Designing a minibinder against Corynebacterium chorismate mutase

Target, chorismate mutase from Corynebacterium: MSFMSDSRDNNLEIRMPSGTDDPLSDAEIQEYRKEIDRLNRVILDAVKRRTEVAQAIGKTRMGSGGTRLVHTREVAIINQFREELGEEGPVLAGVLLRLGRGKLG

Starting minibinder: SIAEAILDSYENHAPEVTAERLKSFISALKELKKIPGGEKEARRLIITIGTYYKYRIDNYDDFSEEERKELEKELKELEALQ

Folding the sequences together gives this model.
Amino acid sequence: MSFMSDSRDNNLEIRMPSGTDDPLSDAEIQEYRKEIDRLNRVILDAVKRRTEVAQAIGKTRMGSGGTRLVHTREVAIINQFREELGEEGPVLAGVLLRLGRGKLG
Amino acid sequence: SIAEAILDSYENHAPEVTAERLKSFISALKELKKIPGGEKEARRLIITIGTYYKYRIDNYDDFSEEERKELEKELKELEALQ
């Protein structure tokens, strides 16, 4: 592995306990919790950036043609999230679309 | 399948958000729920279609007042199917 591919991220391998027979240790829970905190920060930063980009696009498209093209893209985003995340995907996509549109009208 | 037909119609006509179209989806989803195994697929489609219609109703102002009121009524009916 090259120096550039050395992960500063934790390469945490997730084990899944089977019921109560093999619970995660306290140390494992703390390590998993740290990974969740890292992922939450990544998600938040990505959402903030996506929101900025989408709002800039929306402001550029105000008053321009191509309304059907805009709606088609929004449907594709909802479909992508459904395909990748299952039934909760569309709900998440809907929130992202709202954030990205703001109050454009 | 019924589920595939509903999804195809939604994807092909999604830009045309109307109360008439939403009514048609609701009717088809009710039929899908009656089929063994159809409740799960209906729930997925209700969430997908409902999310997009709610997004359009809440965030675009290109509906007449009458169409918006009818869309909101039908959206409540769709959500009640879950």

All structures and binding outcomes described here were predicted by computation, and none was measured.

1. D58E, in the binder's third helix, was predicted to be beneficial. Neither the aspartate nor the longer glutamate held a persistent contact with the target, and binder D61 lost its packing against target G105. The contacts did not explain the gain. D58E became part of the baseline, the best design so far.

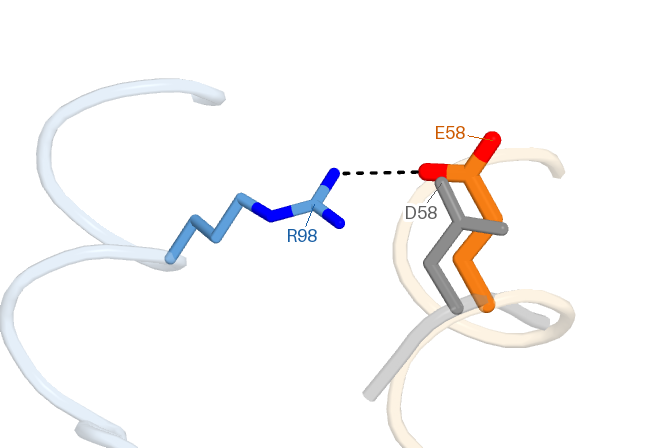
D58E near target R98, with the old side chain in gray, the new one in orange and the target in blue. Throughout, dashed lines are the polar contacts of just the one model drawn; some don't hold up in repeat predictions, and the text doesn't count them.

2. Y52I+Y60W was far inferior to the baseline by the score. Binder Y52, in helix 3, had rested against target V75 and I78. Binder Y60, in the following loop, had touched target H71, E74 and R101 and hydrogen-bonded to the latter two. The variant could not be placed reliably on the target. Losing the ring at 52 or the hydroxyl at 60 may have been responsible, and neither substitution was kept.

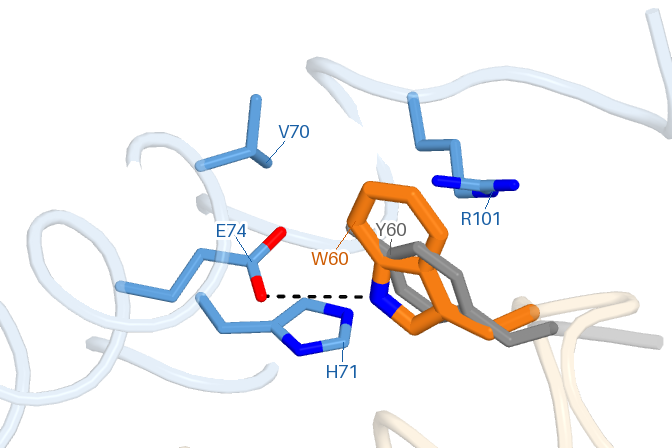
Y60W with target V70, H71, E74 and R101.

3. R56E, in helix 3, was predicted to be strongly deleterious. The binder's arginine had lain against target H71 and hydrogen-bonded to it, whereas the variant had no trustworthy binding mode. Glutamate is shorter and would bring negative charge near target E74, a plausible source of repulsion.

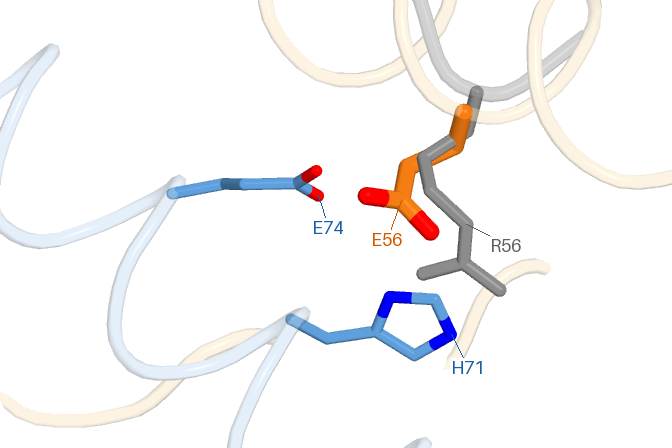
R56E laid onto the baseline's pose, with target H71 and E74.

4. R56K scored as inferior to the baseline. Lysine preserved the positive charge, yet the complex was too uncertain to show whether the contact with target H71 survived. Charge alone therefore seemed insufficient; arginine also offers greater reach and a flat guanidinium group that can lie against a histidine ring.

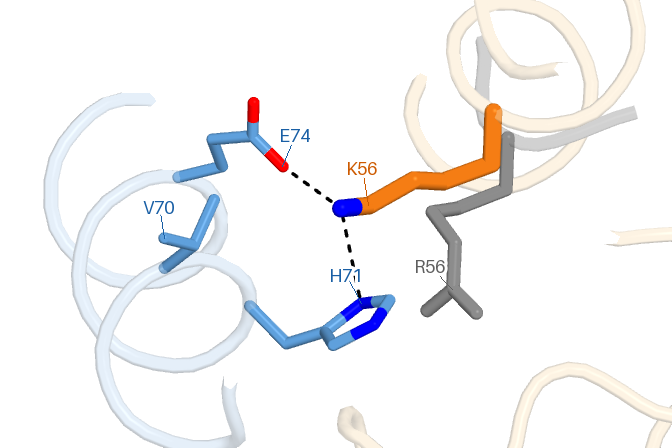
R56K with target V70, H71 and E74.

5. The prediction for I47Y, in helix 3, was deleterious. Binder I47 had sat against target E87 and P90, where a loop leads into a helix. No dependable placement emerged with tyrosine, whose large ring may have suited this surface less well than a compact aliphatic group.

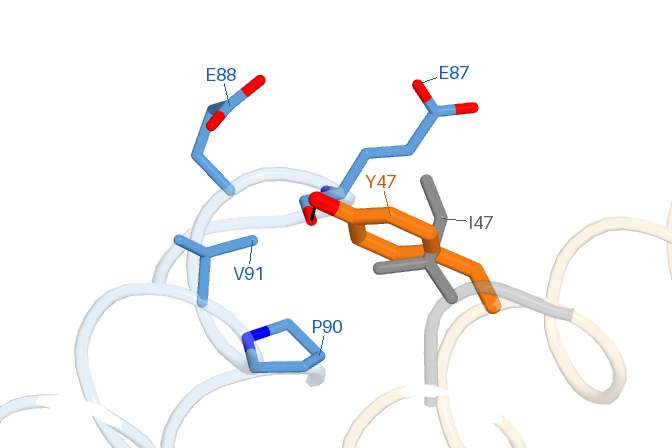
I47Y with target E87, E88, P90 and V91.

6. T51I+R56L, both in helix 3, was predicted to be highly deleterious. Binder T51 had touched target P90, and binder R56 had engaged target H71, but the variant's orientation was unresolved. Leucine cannot supply arginine's hydrogen bond, although the effects of the two substitutions could not be separated.

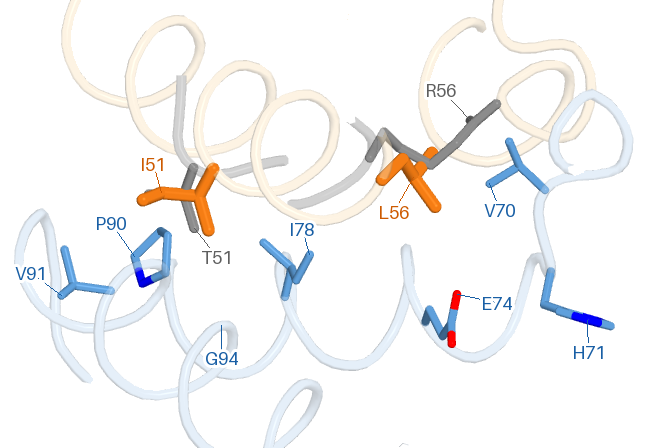
T51I+R56L with target H71, E74, I78, P90, V91 and G94.

7. T51V was superior by the score. The binder's valine kept threonine's contact with target P90 and added one with target V91. Replacing a hydroxyl with a methyl group changes size very little, so the gain probably came from a better match to this nonpolar patch. T51V joined D58E in the baseline.

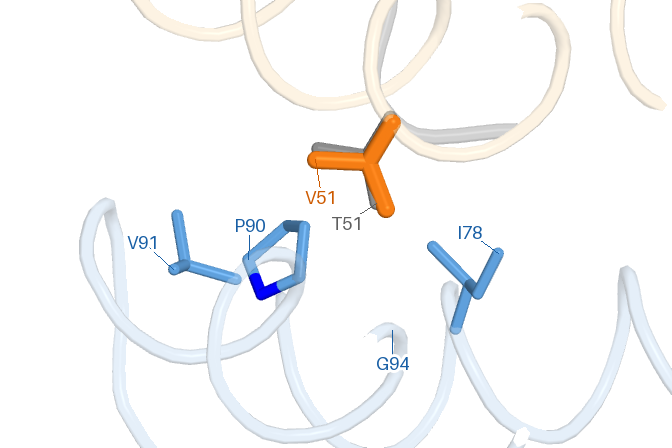
T51V with target I78, P90, V91 and G94.

8. L7E+R56W ranked as far inferior to the new baseline. Binder L7, in helix 1, had leaned on target R82, and binder R56 had bonded to target H71. Glutamate could in principle pair with that target arginine, but no credible complex was obtained to show it. Either the new charge or the bulky indole could have caused the loss.

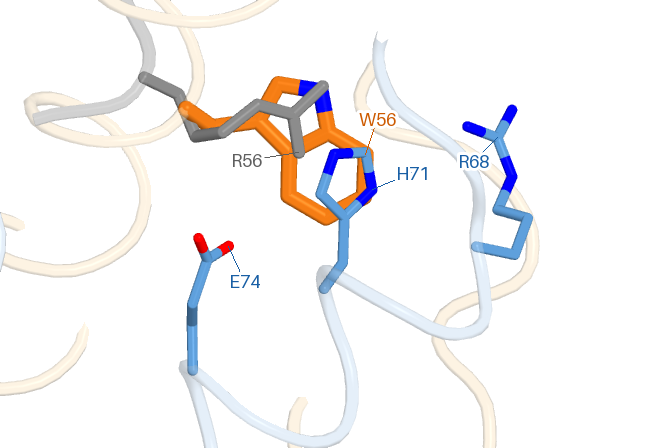
R56W with target R68, H71 and E74.

9. R56V was predicted to be deleterious. Valine still touched target H71 but could not hydrogen-bond to it, and binder Y60 lost both its packing with target E74 and its hydrogen bond to target R101. New contacts from binder P15 to target T72 and binder N59 to target R101 did not compensate. The arginine may have helped to position Y60.

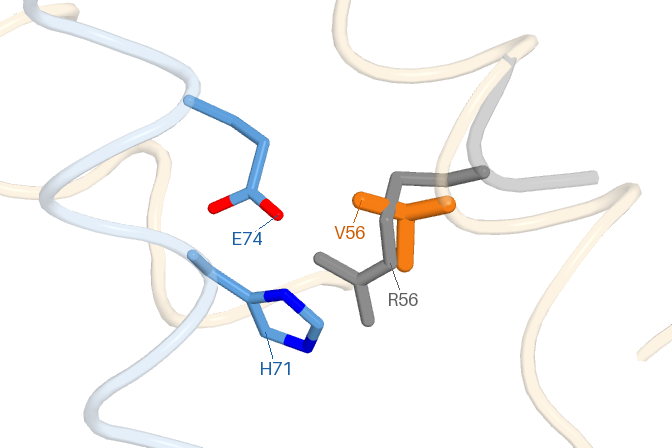
R56V with target H71 and E74.

10. For Y10I, in helix 1, the predicted effect was beneficial. Isoleucine met target V75 just as tyrosine had, while binder T48 lost its contact with target R82. A branched aliphatic side chain may fit the valine more neatly, but the contacts gave no clear explanation. Y10I was carried forward.

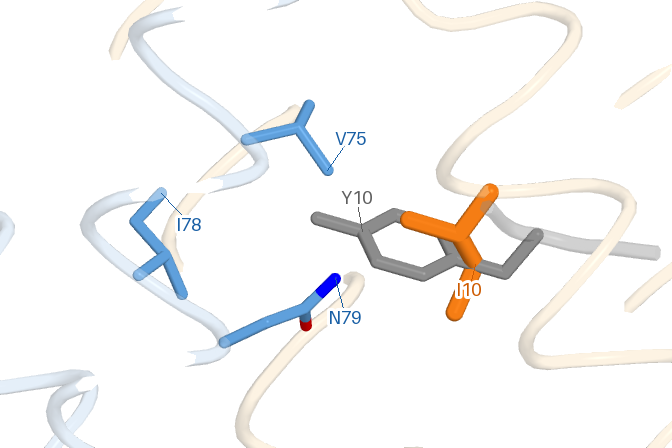
Y10I with target V75, I78 and N79.

11. P15D+R44S scored as superior to the baseline. Binder P15, in the loop after helix 1, had contacted target R68 and H71. Aspartate retained the R68 contact and formed a salt bridge there, while binder E16 lost its own bridge to that arginine. In helix 3, binder R44 had stood close to the like-charged target R82, which serine only grazed. Better charge pairing, relief of repulsion or both may have helped. Both substitutions entered the baseline.

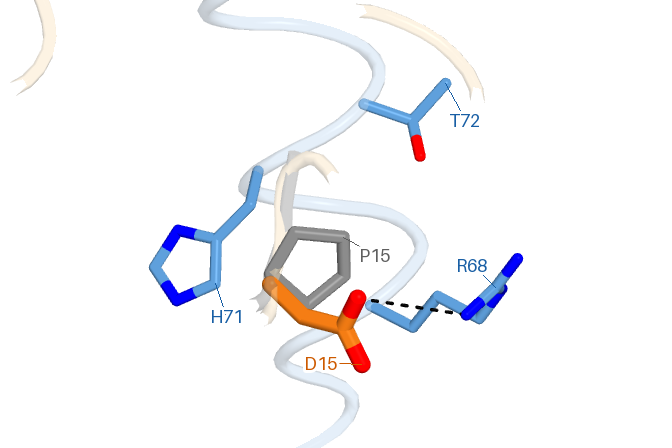
P15D with target R68, H71 and T72.

12. I47T+R56W was predicted to be strongly deleterious. Threonine kept isoleucine's contact with target P90 but not with E87, and tryptophan scarcely reached target H71, against which arginine had rested. Binder N12 and D15 also lost their backbone hydrogen bond and salt bridge, respectively, to target R68. Added packing on target I78 apparently could not offset these losses, which could not be assigned to either substitution alone.

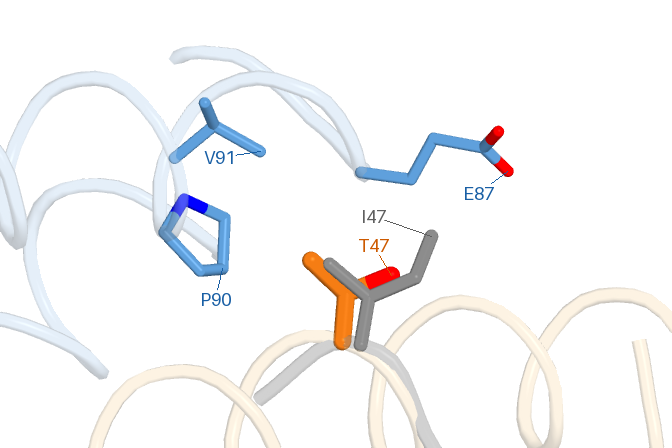
I47T with target E87, P90 and V91.

13. By the score, R56Q was inferior. Glutamine exchanged arginine's packing against target H71 for hydrogen bonds to target H71 and E74. As with valine, however, binder Y60 lost its hydrogen bond to target R101. New polar bonds thus seemed not to repay the lost packing and the disturbance of a neighbor.

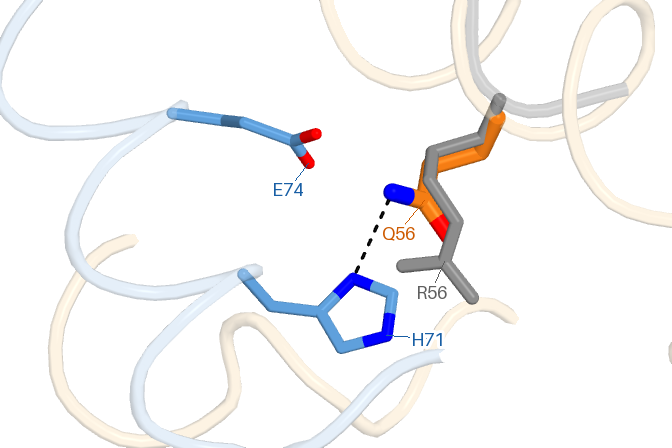
R56Q with target H71 and E74.

14. R43E+R56F, both in helix 3, came out far inferior by the score. Binder R43 had only brushed target E87, and glutamate placed a like charge beside it. Phenylalanine maintained the contact with target H71 and reached V75, but binder Y52 lost target I78 and binder N12 lost its backbone bond to target R68. Repulsion and rearrangement around the new ring could each have contributed.

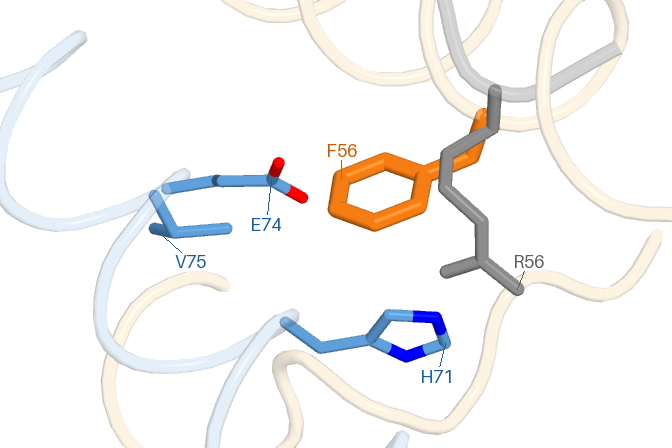
R56F with target H71, E74 and V75.

15. L7D+Y60W was predicted to be deleterious. Binder L7 had been marginally in touch with target N79 and R82, and aspartate formed a salt bridge with the latter. Tryptophan, however, held none of tyrosine's contacts with target H71, E74 and R101. Hydrogen bonds from binder E11, N12 and N59 also disappeared. The losses apparently outweighed the new bridge, though neither substitution was tested alone.

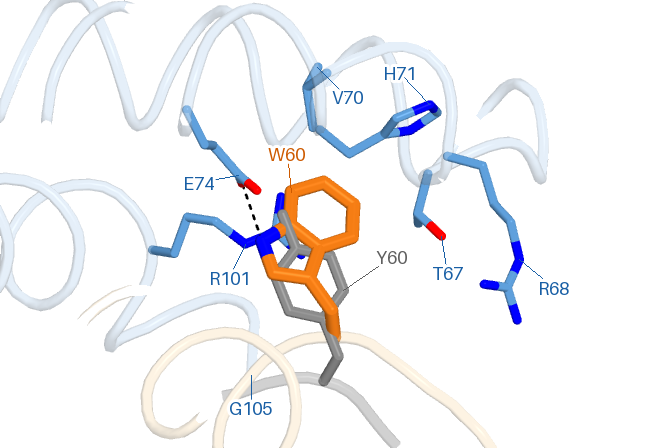
Y60W with target R68, V70, H71, E74, R101 and G105.

16. Y55T+E58R, both in helix 3, scored as inferior. Binder Y55 had spanned target E74, L97, R98 and R101 and hydrogen-bonded to E74; the small threonine reached only L97. Arginine at binder position 58 skimmed target R98, where glutamate had made no lasting contact, and binder Y60 lost its bond to target R101. Removal of the tyrosine was the likelier cause, but the pair left this unproven.

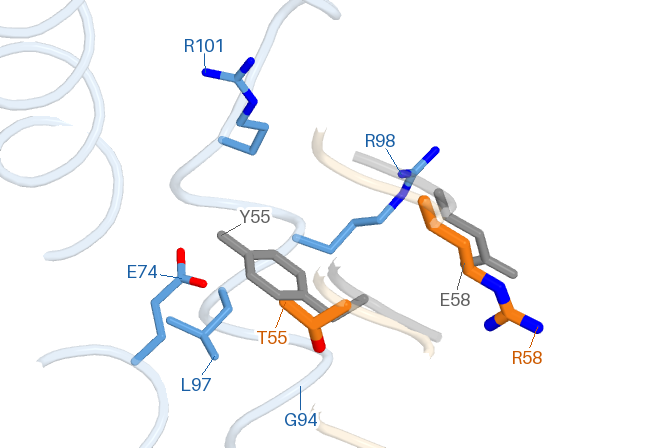
Y55T+E58R with target E74, G94, L97, R98 and R101.

17. The predicted effect of I47D was severely deleterious. Aspartate still touched target P90 but gave up isoleucine's packing with target E87. Binder E11 lost its hydrogen bond to target N79, while binder S44 gained one to target R82 and binder T48 and V51 reached target I78. A carboxylate was probably costly between a nonpolar proline and an acidic glutamate, and isoleucine was retained.

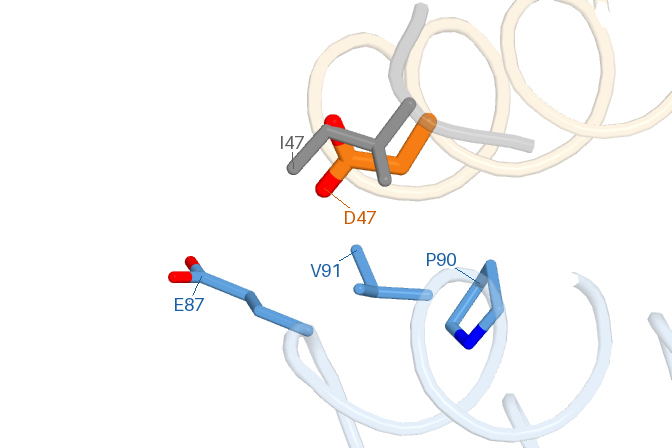
I47D with target E87, P90 and V91.

The best design overall was variant 11, which carried Y10I+P15D+R44S+T51V+D58E. It was far superior to the start by the score, and its interface was predicted with confidence.

Final sequence: SIAEAILDSIENHADEVTAERLKSFISALKELKKIPGGEKEARSLIITIGVYYKYRIENYDDFSEEERKELEKELKELEALQ

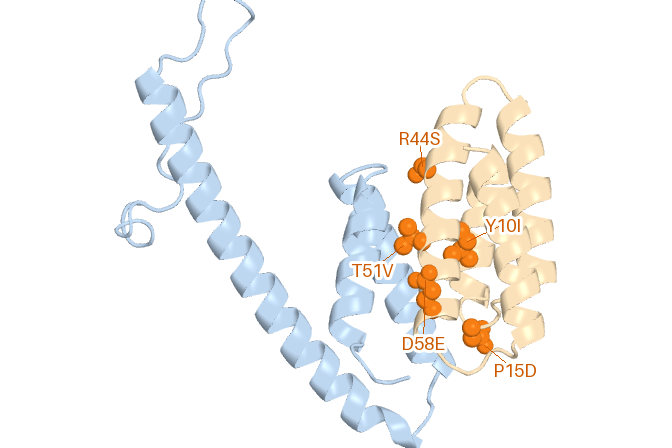
The final complex, with the target in pale blue, the binder in pale orange and side chains that differ from the start as orange spheres.

The predictions favored an interface carried by binder helix 3 and the loop after it. Tyrosines suited binder positions 52, 55 and 60: Y52 covered target V75 and I78, while Y55 and Y60 combined ring packing with hydrogen bonding around target E74 and R101. Arginine was preferred at binder position 56, against target H71. Compact nonpolar side chains suited the patch around target P90, with isoleucine at binder position 47 and valine at 51.

Helix 1 and its loop supplied the rest, with binder I10 against target V75, binder E11 bonded to target N79, and binder N12 and the acidic D15 engaging target R68. D15 was favored together with a small, neutral serine at binder position 44, beside target R82. Glutamate was favored at binder position 58 without an evident contact.

The predictions disfavored every single replacement tried for binder R56, even lysine, as well as tyrosine or aspartate at binder position 47. Variants that removed an interface tyrosine or set an acid at binder position 43, near target E87, also fared worse, although that evidence came only from paired substitutions.